The target is a phytanoyl-CoA dioxygenase from Alphaproteobacteria. Its site consists of an exposed strand edge and a neighbouring pocket of aromatic and polar residues, which a 63-residue minibinder meets with a strand, a loop and a helix.

Target sequence: MPLTLVTHGAQHLPAALSPADLATIEAALAHLPPDQPGLRLASLPALGPLLGPTGPIGRHAAVHQGAASRPVRAILFDKSATTNWALGWHQDRTIAVRRRIDMAGFGPWTMKSGIQHVAPPQSLLDAMVTLRLHLDPVDADNAPLLIAPGSHHHGRVAEADVATLVARCGIHPCLAARGDIWLYATPILHASDAATNPRHRRVLQLDYSADPLPDGLEWLGV

Starting binder: MSWRLLIKVIRKNKDYGDVIVEYYENEKGFSMVKATPLDLSLREDEPELIQFAFEVIKEVLSQ

Here is the predicted structure of the unmutated complex.
């Protein structure tokens, strides 16, 4: 049975990126330094037509979030023989914003690569989705994303409960071909094992939201 | 295929506090790093934490 966003918190979109889409994405990323484990991308203006709610990428988020859906954070990950890492089970917990404005329900605030981040109310995260655009293939020995299906239903999971919930939910390796998208509920529990046989594995990760932010706070955007 | 732990150190980071940094090699000679903040609530998809781990291991290996 294929995974679905509502029930399992993740969904595989095979061959969602055409060769032309992939060429456009790779051209937009060509200026970036090579061999970095990850880069936060503050702006991707060349990709606007692809990322908008009617475009070939953004429409996959807009199906769940409606016409106000927009990209709000972008990270390029590149796992290779020289940039190989593991990251334990966790939930994404922050959003990227243009500047800090203190208000109830938002905090703690952190700076990451000069970009302001904040932990928002959980209800805001629960409405977000994340798209992973696969620029290179990912098989079982090249560090697929691991998810705990259904874990997105539990809000913010206390750190002490993470291992028990993962064991209860099970683990799904998100294999992908070049041009696939994996879509997931942003708060899903996920992990990234090190590649046992590393090959160049670029993933453009995009968070999407349809929610406005209160009281003058502004999403960073993409 | 199994990972052999070769280096495990704790280093302070201005944003993540104390971080356990681990360096592993496998039987094929590939390597990897793992970075775990002592405050596990600070863990998410963090390119900066990963880059910090590589910098720590580079420092340790140069001694």
């Amino acid at each position: 049975m294929p995974l679905t966003l509502v029930t399992h918190g993740a969904q595989h979109l095979p061959a969602a990126l055409s060769p032309a889409d992939l060429a456009t994405i790779e051209a937009a990323l060509a200026h970036l330094p090579p061999d970095q484990p990850g880069l936060r991308l503050a702006s991707l203006p060349a990709l606007g037509p692809l990322l908008g709610p009617t475009g070939p990428i953004g429409r996959h988020a807009a199906v769940h979030q409606g016409a106000a859906s927009r990209p709000v954070r972008a990270i390029l990950f590149d796992k290779s023989a020289t940039t190989n890492w593991a990251l334990g089970w966790h939930q994404d917990r922050t959003i990227a914003v243009r500047r800090r404005i203190d208000m109830a329900g938002f905090g703690p605030w952190t700076m990451k690569s000069g970009i302001q981040h904040v932990a928002p109310p959980q209800s805001l995260l629960d409405a977000m989705v994340t798209l992973r655009l696969h620029l290179d293939p990912v098989d079982a020995d090249n560090a697929p994303l691991l998810i705990a299906p259904g874990s997105h239903h539990h809000g913010r999971v206390a750190e002490a409960d993470v291992a028990t919930l993962v064991a209860r939910c099970g683990i799904h390796p998100c294999l992908a071909a070049r041009g696939d998208i994996w879509l997931y509920a942003t708060p899903i529990l996920h992990a990234s094992d090190a590649a046992t046989n590393p090959r160049h594995r670029r993933v453009l990760q995009l968070d999407y939201s349809a929610d406005p932010l209160p009281d003058g706070l502004e999403w960073l955007g993409v | 295929m199994s990972w052999r732990l070769l280096i495990k150190v704790i280093r302070k980071n201005k944003d993540y506090g104390d971080v356990i940094v681990e360096y592993y090699e496998n039987e094929k000679g590939f390597s990897m790093v793992k970075a775990t903040p002592l405050d596990l609530s600070l863990r998410e998809d963090e390119p900066e934490l990963i880059q910090f781990a590589f910098e720590v291991i580079k420092e340790v290996l140069s001694q």

All structures and outcomes here are model predictions, so experiments might show something different. Each step makes substitutions in the baseline, meaning the best binder so far.

## Step 1: F30S, L40P, E48Y

True or false: F30S, L40P and E48Y together boost predicted affinity.

False; it falls sharply, and the start remains the baseline. Binder Phe30 rests against target Ala81, Asn197 and Pro198, whereas serine only grazes that area. Tyr48 gives up Glu48's salt bridge to target Arg40 and its hydrogen bond to Ser113. Pro40, like leucine, touches target Glu159. Lost packing and charge pairing are plausible causes, but no substitution is tested alone.

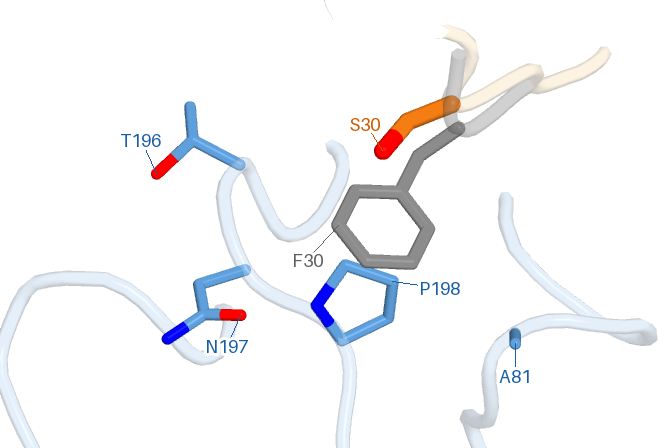
F30S, with the old side chain gray, the new one orange, and target Ala81, Thr196, Asn197 and Pro198 blue. In every panel, a dashed line is a polar contact in that particular model; the discussion ignores those that don't recur across predictions.

## Step 2: D45S

Does D45S raise, lower or preserve modelled binding?

It roughly preserves it, and the baseline stays. In the binder's loop, serine keeps aspartate's hydrogen bonds to target His90 and His190. It loses contact with target Phe77 but removes a negative charge near Asp92, effects that may cancel.

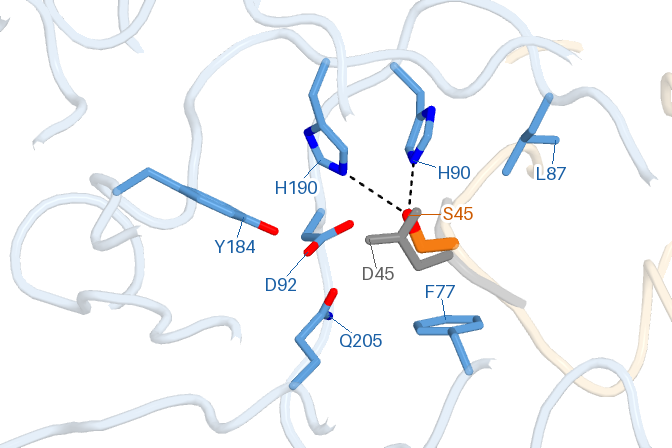
D45S beside target Phe77, His90, Asp92 and His190.

## Step 3: N26S

Is the N26S variant predicted to bind worse than the baseline?

No, it is about equivalent, and is not kept. Asn26, on the binder's second strand, hydrogen-bonds to the backbone of target Thr196, while serine makes no lasting contact. That bond appears to contribute little.

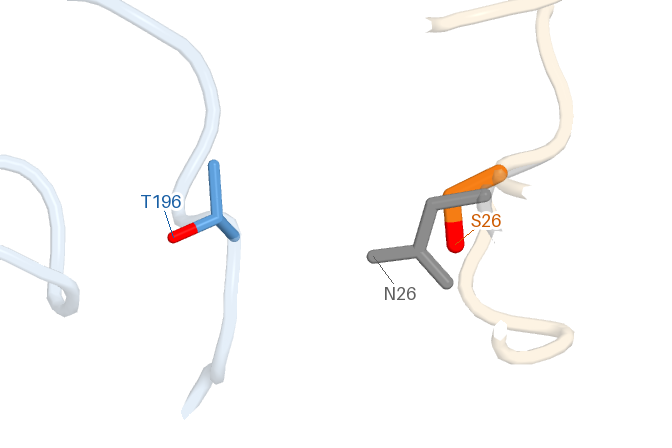
N26S beside target Thr196.

## Step 4: L42W

If the baseline acquires L42W, which way does computed binding move?

Probably nowhere, so leucine stays. Binder loop residue Leu42 has no stable target partner. Tryptophan reaches target Thr110, but binder Asp45 loses its backbone hydrogen bond to target His90, which may offset the gain.

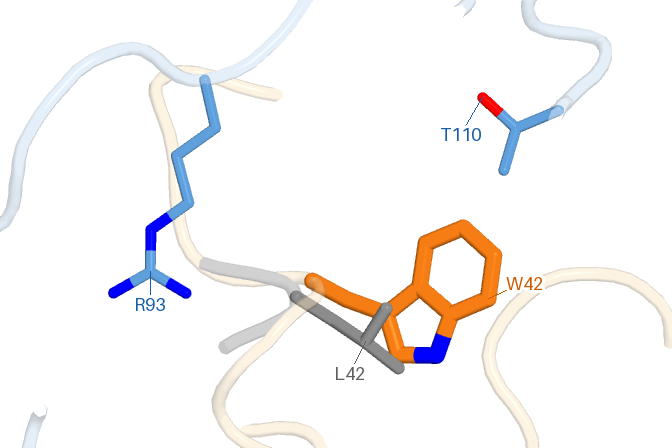
L42W with target Arg93 and Thr110.

## Step 5: D45E

True or false: D45E boosts the binder's predicted affinity.

True, by a large margin, and this variant becomes the baseline. Aspartate's side chain hydrogen-bonds to target His90 and His190, close to the like charge of Asp92. Glutamate, one methylene longer, instead hydrogen-bonds to target Trp85 and Ser192, forms a salt bridge with Arg132, and lies against Phe77, Trp85 and Leu87. Since serine also removes the repulsion without helping, the gain probably comes from reaching these new partners.

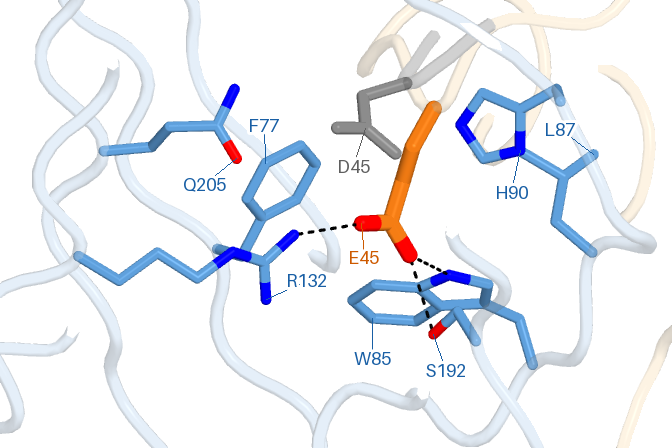
D45E among target Phe77, Trp85, Leu87, His90, Arg132 and Ser192.

## Step 6: L40Y

Does L40Y raise, lower or preserve expected binding?

It raises it, and L40Y joins the baseline. In the binder's loop, Leu40 touches only target Glu159. Tyrosine keeps that contact and extends to His90, Arg93 and Val162, suggesting that a broad ring covers this surface better. Elsewhere, binder Ala35 gains a backbone hydrogen bond with target Ala86, which may also help.

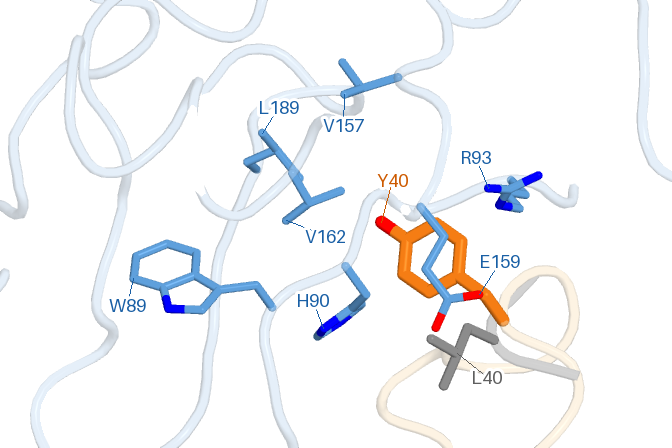
L40Y with target His90, Arg93, Glu159 and Val162.

## Step 7: S31R, A35I, E46S

Is a variant with S31R, A35I and E46S predicted to bind worse than the baseline?

No, it is better, and all three carry forward. On the binder's third strand, positions 31 and 35 keep their backbone hydrogen bonds to target Asn84 and Ala86, and Ile35 adds hydrophobic contact with target Trp85. Ser46 drops Glu46's salt bridges to target Arg40 and Lys112, while binder Glu44 picks up the pairing with that lysine. The credit cannot be assigned to any one substitution.

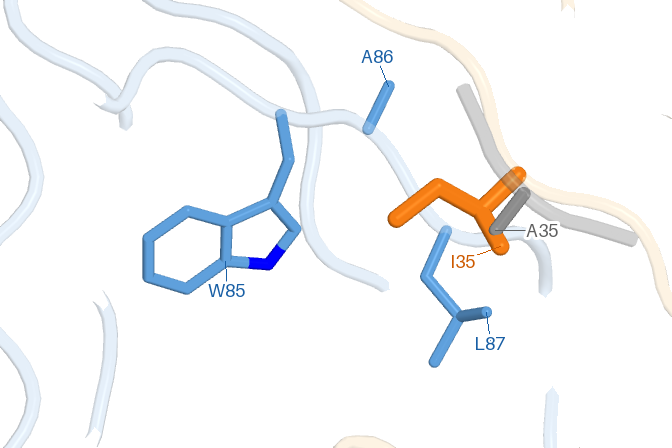
A35I alongside target Trp85, Ala86 and Leu87.

## Step 8: I35V

Suppose the baseline acquires I35V: where does modelled binding go?

Most likely it stays flat, and isoleucine remains. The smaller valine loses contact with target Trp85 but keeps the backbone bond to Ala86. Isoleucine's extra reach therefore seems unlikely to explain the previous gain by itself.

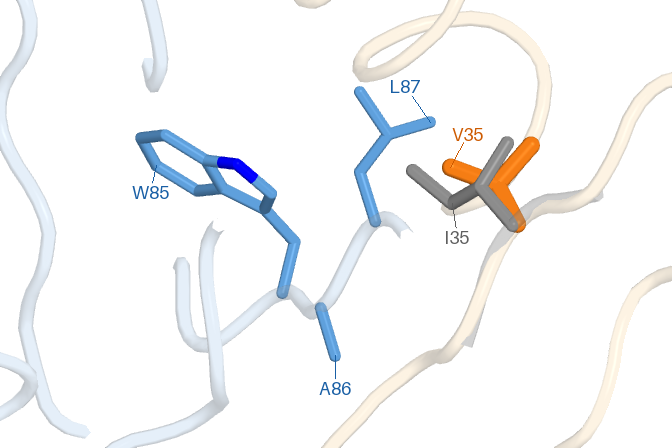
I35V alongside target Trp85, Ala86 and Leu87.

## Step 9: Y16W, N26H, I50Q

True or false: Y16W, N26H and I50Q together boost computed affinity.

False; it goes down, and none is kept. Binder Trp16 makes no lasting contact, and His26 touches target Thr196 without asparagine's hydrogen bond. In the binder's helix, Gln50 meets the same target residues as Ile50: Pro37, Phe77 and Trp85. A polar amide among these nonpolar rings is a plausible cost, especially as N26S suggests the lost bond is dispensable, but I50Q is not isolated.

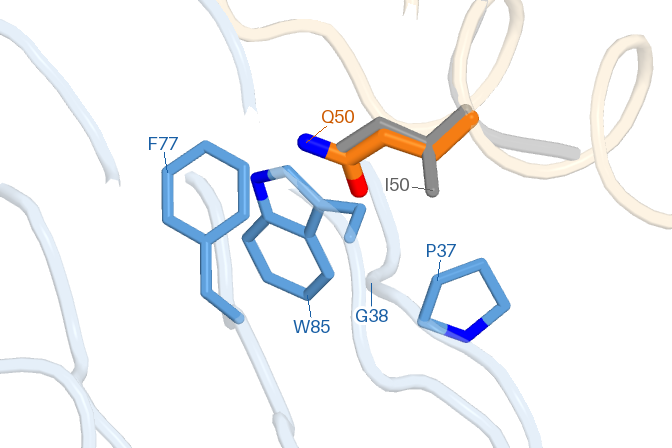
I50Q with target Pro37, Gly38, Phe77 and Trp85.

## Step 10: M32F

Does M32F raise, lower or preserve predicted binding?

It about preserves it, leaving the baseline unchanged. On the binder's third strand, phenylalanine keeps methionine's contacts with target Asn84 and Ala194 and adds Ala86. Binder Lys34 loses its own contact with that alanine, so this looks like an even exchange.

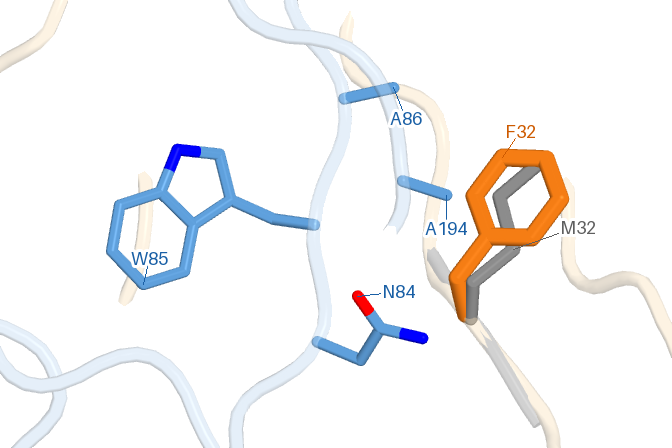
M32F near target Asn84, Ala86 and Ala194.

## Step 11: K12R, M32F, F52W

Is a variant with K12R, M32F and F52W expected to bind worse than the baseline?

No, it is roughly equivalent, and the baseline holds. Binder positions 12 and 52 have no steady hold on the target before or after, and Phe32 repeats the exchange at target Ala86. Conservative substitutions away from the interface seem to offer little here.

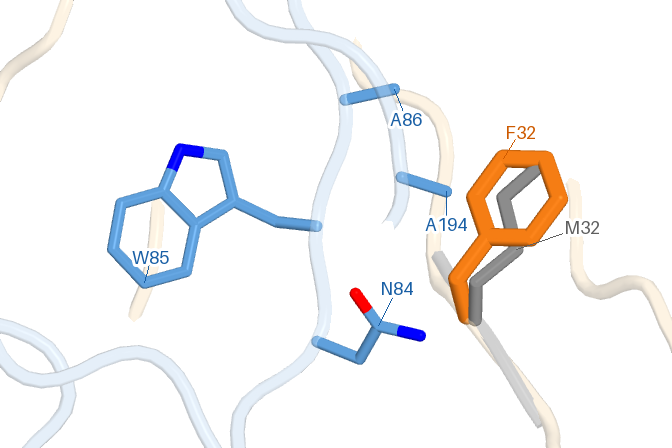
M32F with target Asn84, Trp85, Ala86 and Ala194.

## Step 12: R43E

If the baseline takes on R43E, in which direction does predicted binding shift?

Probably in neither, and arginine stays. Binder Arg43 lies along target Leu87, Gly88 and His90 and hydrogen-bonds to the backbone of Trp89. Glutamate instead makes a backbone hydrogen bond with target Arg93 and a salt bridge with Lys112, while binder Tyr40 loses target His90 and Val162. The loop appears to find a different arrangement of similar value.

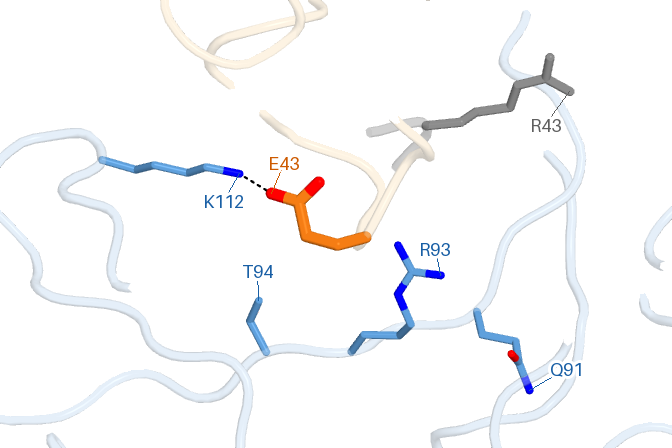
R43E, with the old binder laid onto the new pose, near target Arg93, Thr94 and Lys112.

## Step 13: K28Y, E44H, I50R

True or false: combining K28Y, E44H and I50R boosts modelled affinity.

False; it drops steeply, and the baseline stands. Binder position 28 has little target contact either way, and His44 replaces the salt bridge to target Lys112 with a hydrogen bond. Arg50 bonds to the backbone of target Pro37 but leaves Phe77, and binder Glu45 loses target Phe77 and Trp85. A long, charged side chain in this nonpolar patch may disturb the neighbouring pocket, although the other substitutions could share the blame.

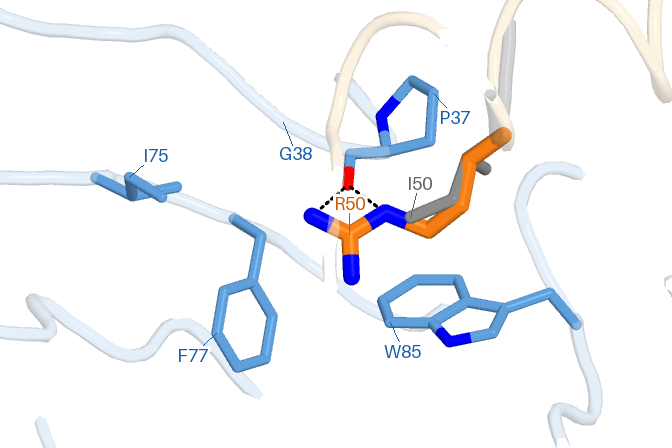
I50R among target Pro37, Ile75, Phe77 and Trp85.

## Step 14: F30L, R43K, E45D

Do F30L, R43K and E45D together raise, lower or preserve computed binding?

They lower it and are not kept. Binder Leu30 still touches target Pro198, while Lys43 lacks arginine's hydrogen bond to target Trp89. Asp45 keeps a bond to target Ser192 but loses Trp85, turning back to His90 and His190. Given the effect of D45E alone, shortening this side chain is the likeliest cause.

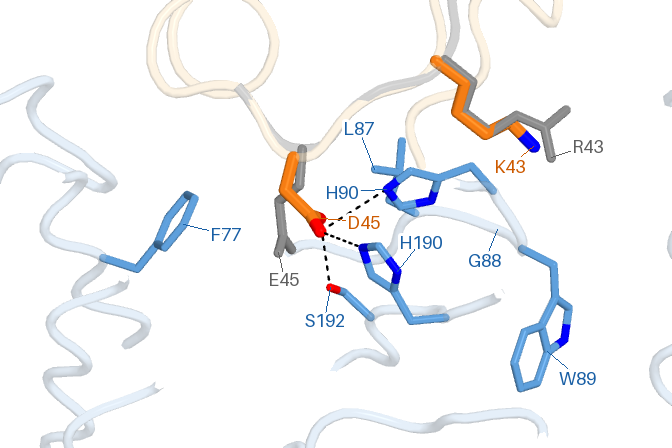
E45D and R43K with target Phe77, Leu87, Trp89, His90, His190 and Ser192.

## Step 15: M32Y

Is the M32Y variant predicted to bind worse than the baseline?

No, it is about level, and methionine stays. Like phenylalanine, tyrosine retains target Asn84 and Ala194 and takes over the Ala86 contact from binder Lys34. Its hydroxyl brings no evident benefit.

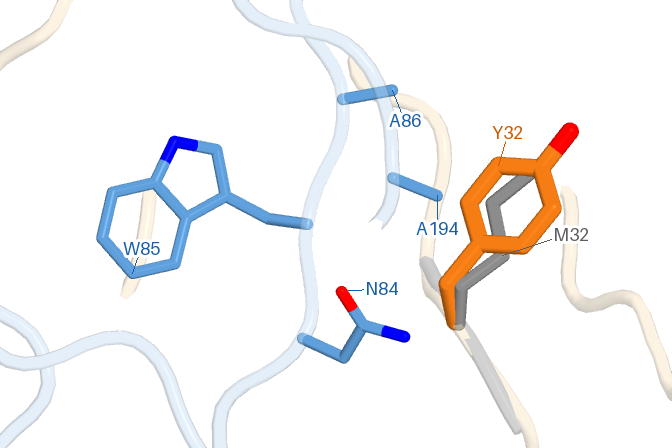
M32Y near target Asn84, Ala86 and Ala194.

## What the target wants

The best design carries S31R, A35I, L40Y, D45E and E46S. It is predicted to bind far better than the start, with a confidently modelled interface.

Final binder: MSWRLLIKVIRKNKDYGDVIVEYYENEKGFRMVKITPLDYSLREESPELIQFAFEVIKEVLSQ

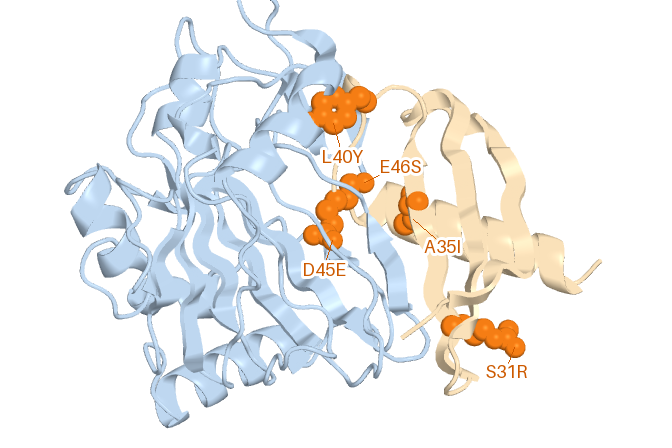
The final complex, with the target pale blue, the binder pale orange, and side chains that differ from the start as orange spheres.

The predictions most clearly favor glutamate at binder position 45, long enough to hydrogen-bond to target Trp85 as well as Ser192; its salt bridge to Arg132 does not persist in the final model. They also favor tyrosine at position 40, spread across target His90, Glu159 and Val162. Binder positions 31, 33 and 35 hold the target's Asn84 to Ala86 edge through backbone bonds, and this strand tolerates isoleucine or valine at 35 and methionine, phenylalanine or tyrosine at 32.

Less certainly, because the evidence comes from combined substitutions, the models favor nonpolar Ile50 against target Pro37, Phe77 and Trp85, aromatic Phe30 against target Pro198, and acidic Glu44 and Glu48 facing target Lys112 and Arg40. They argue against shortening binder position 45, and probably against a polar or charged residue at 50, a small one at 30, or loss of the charge at 48.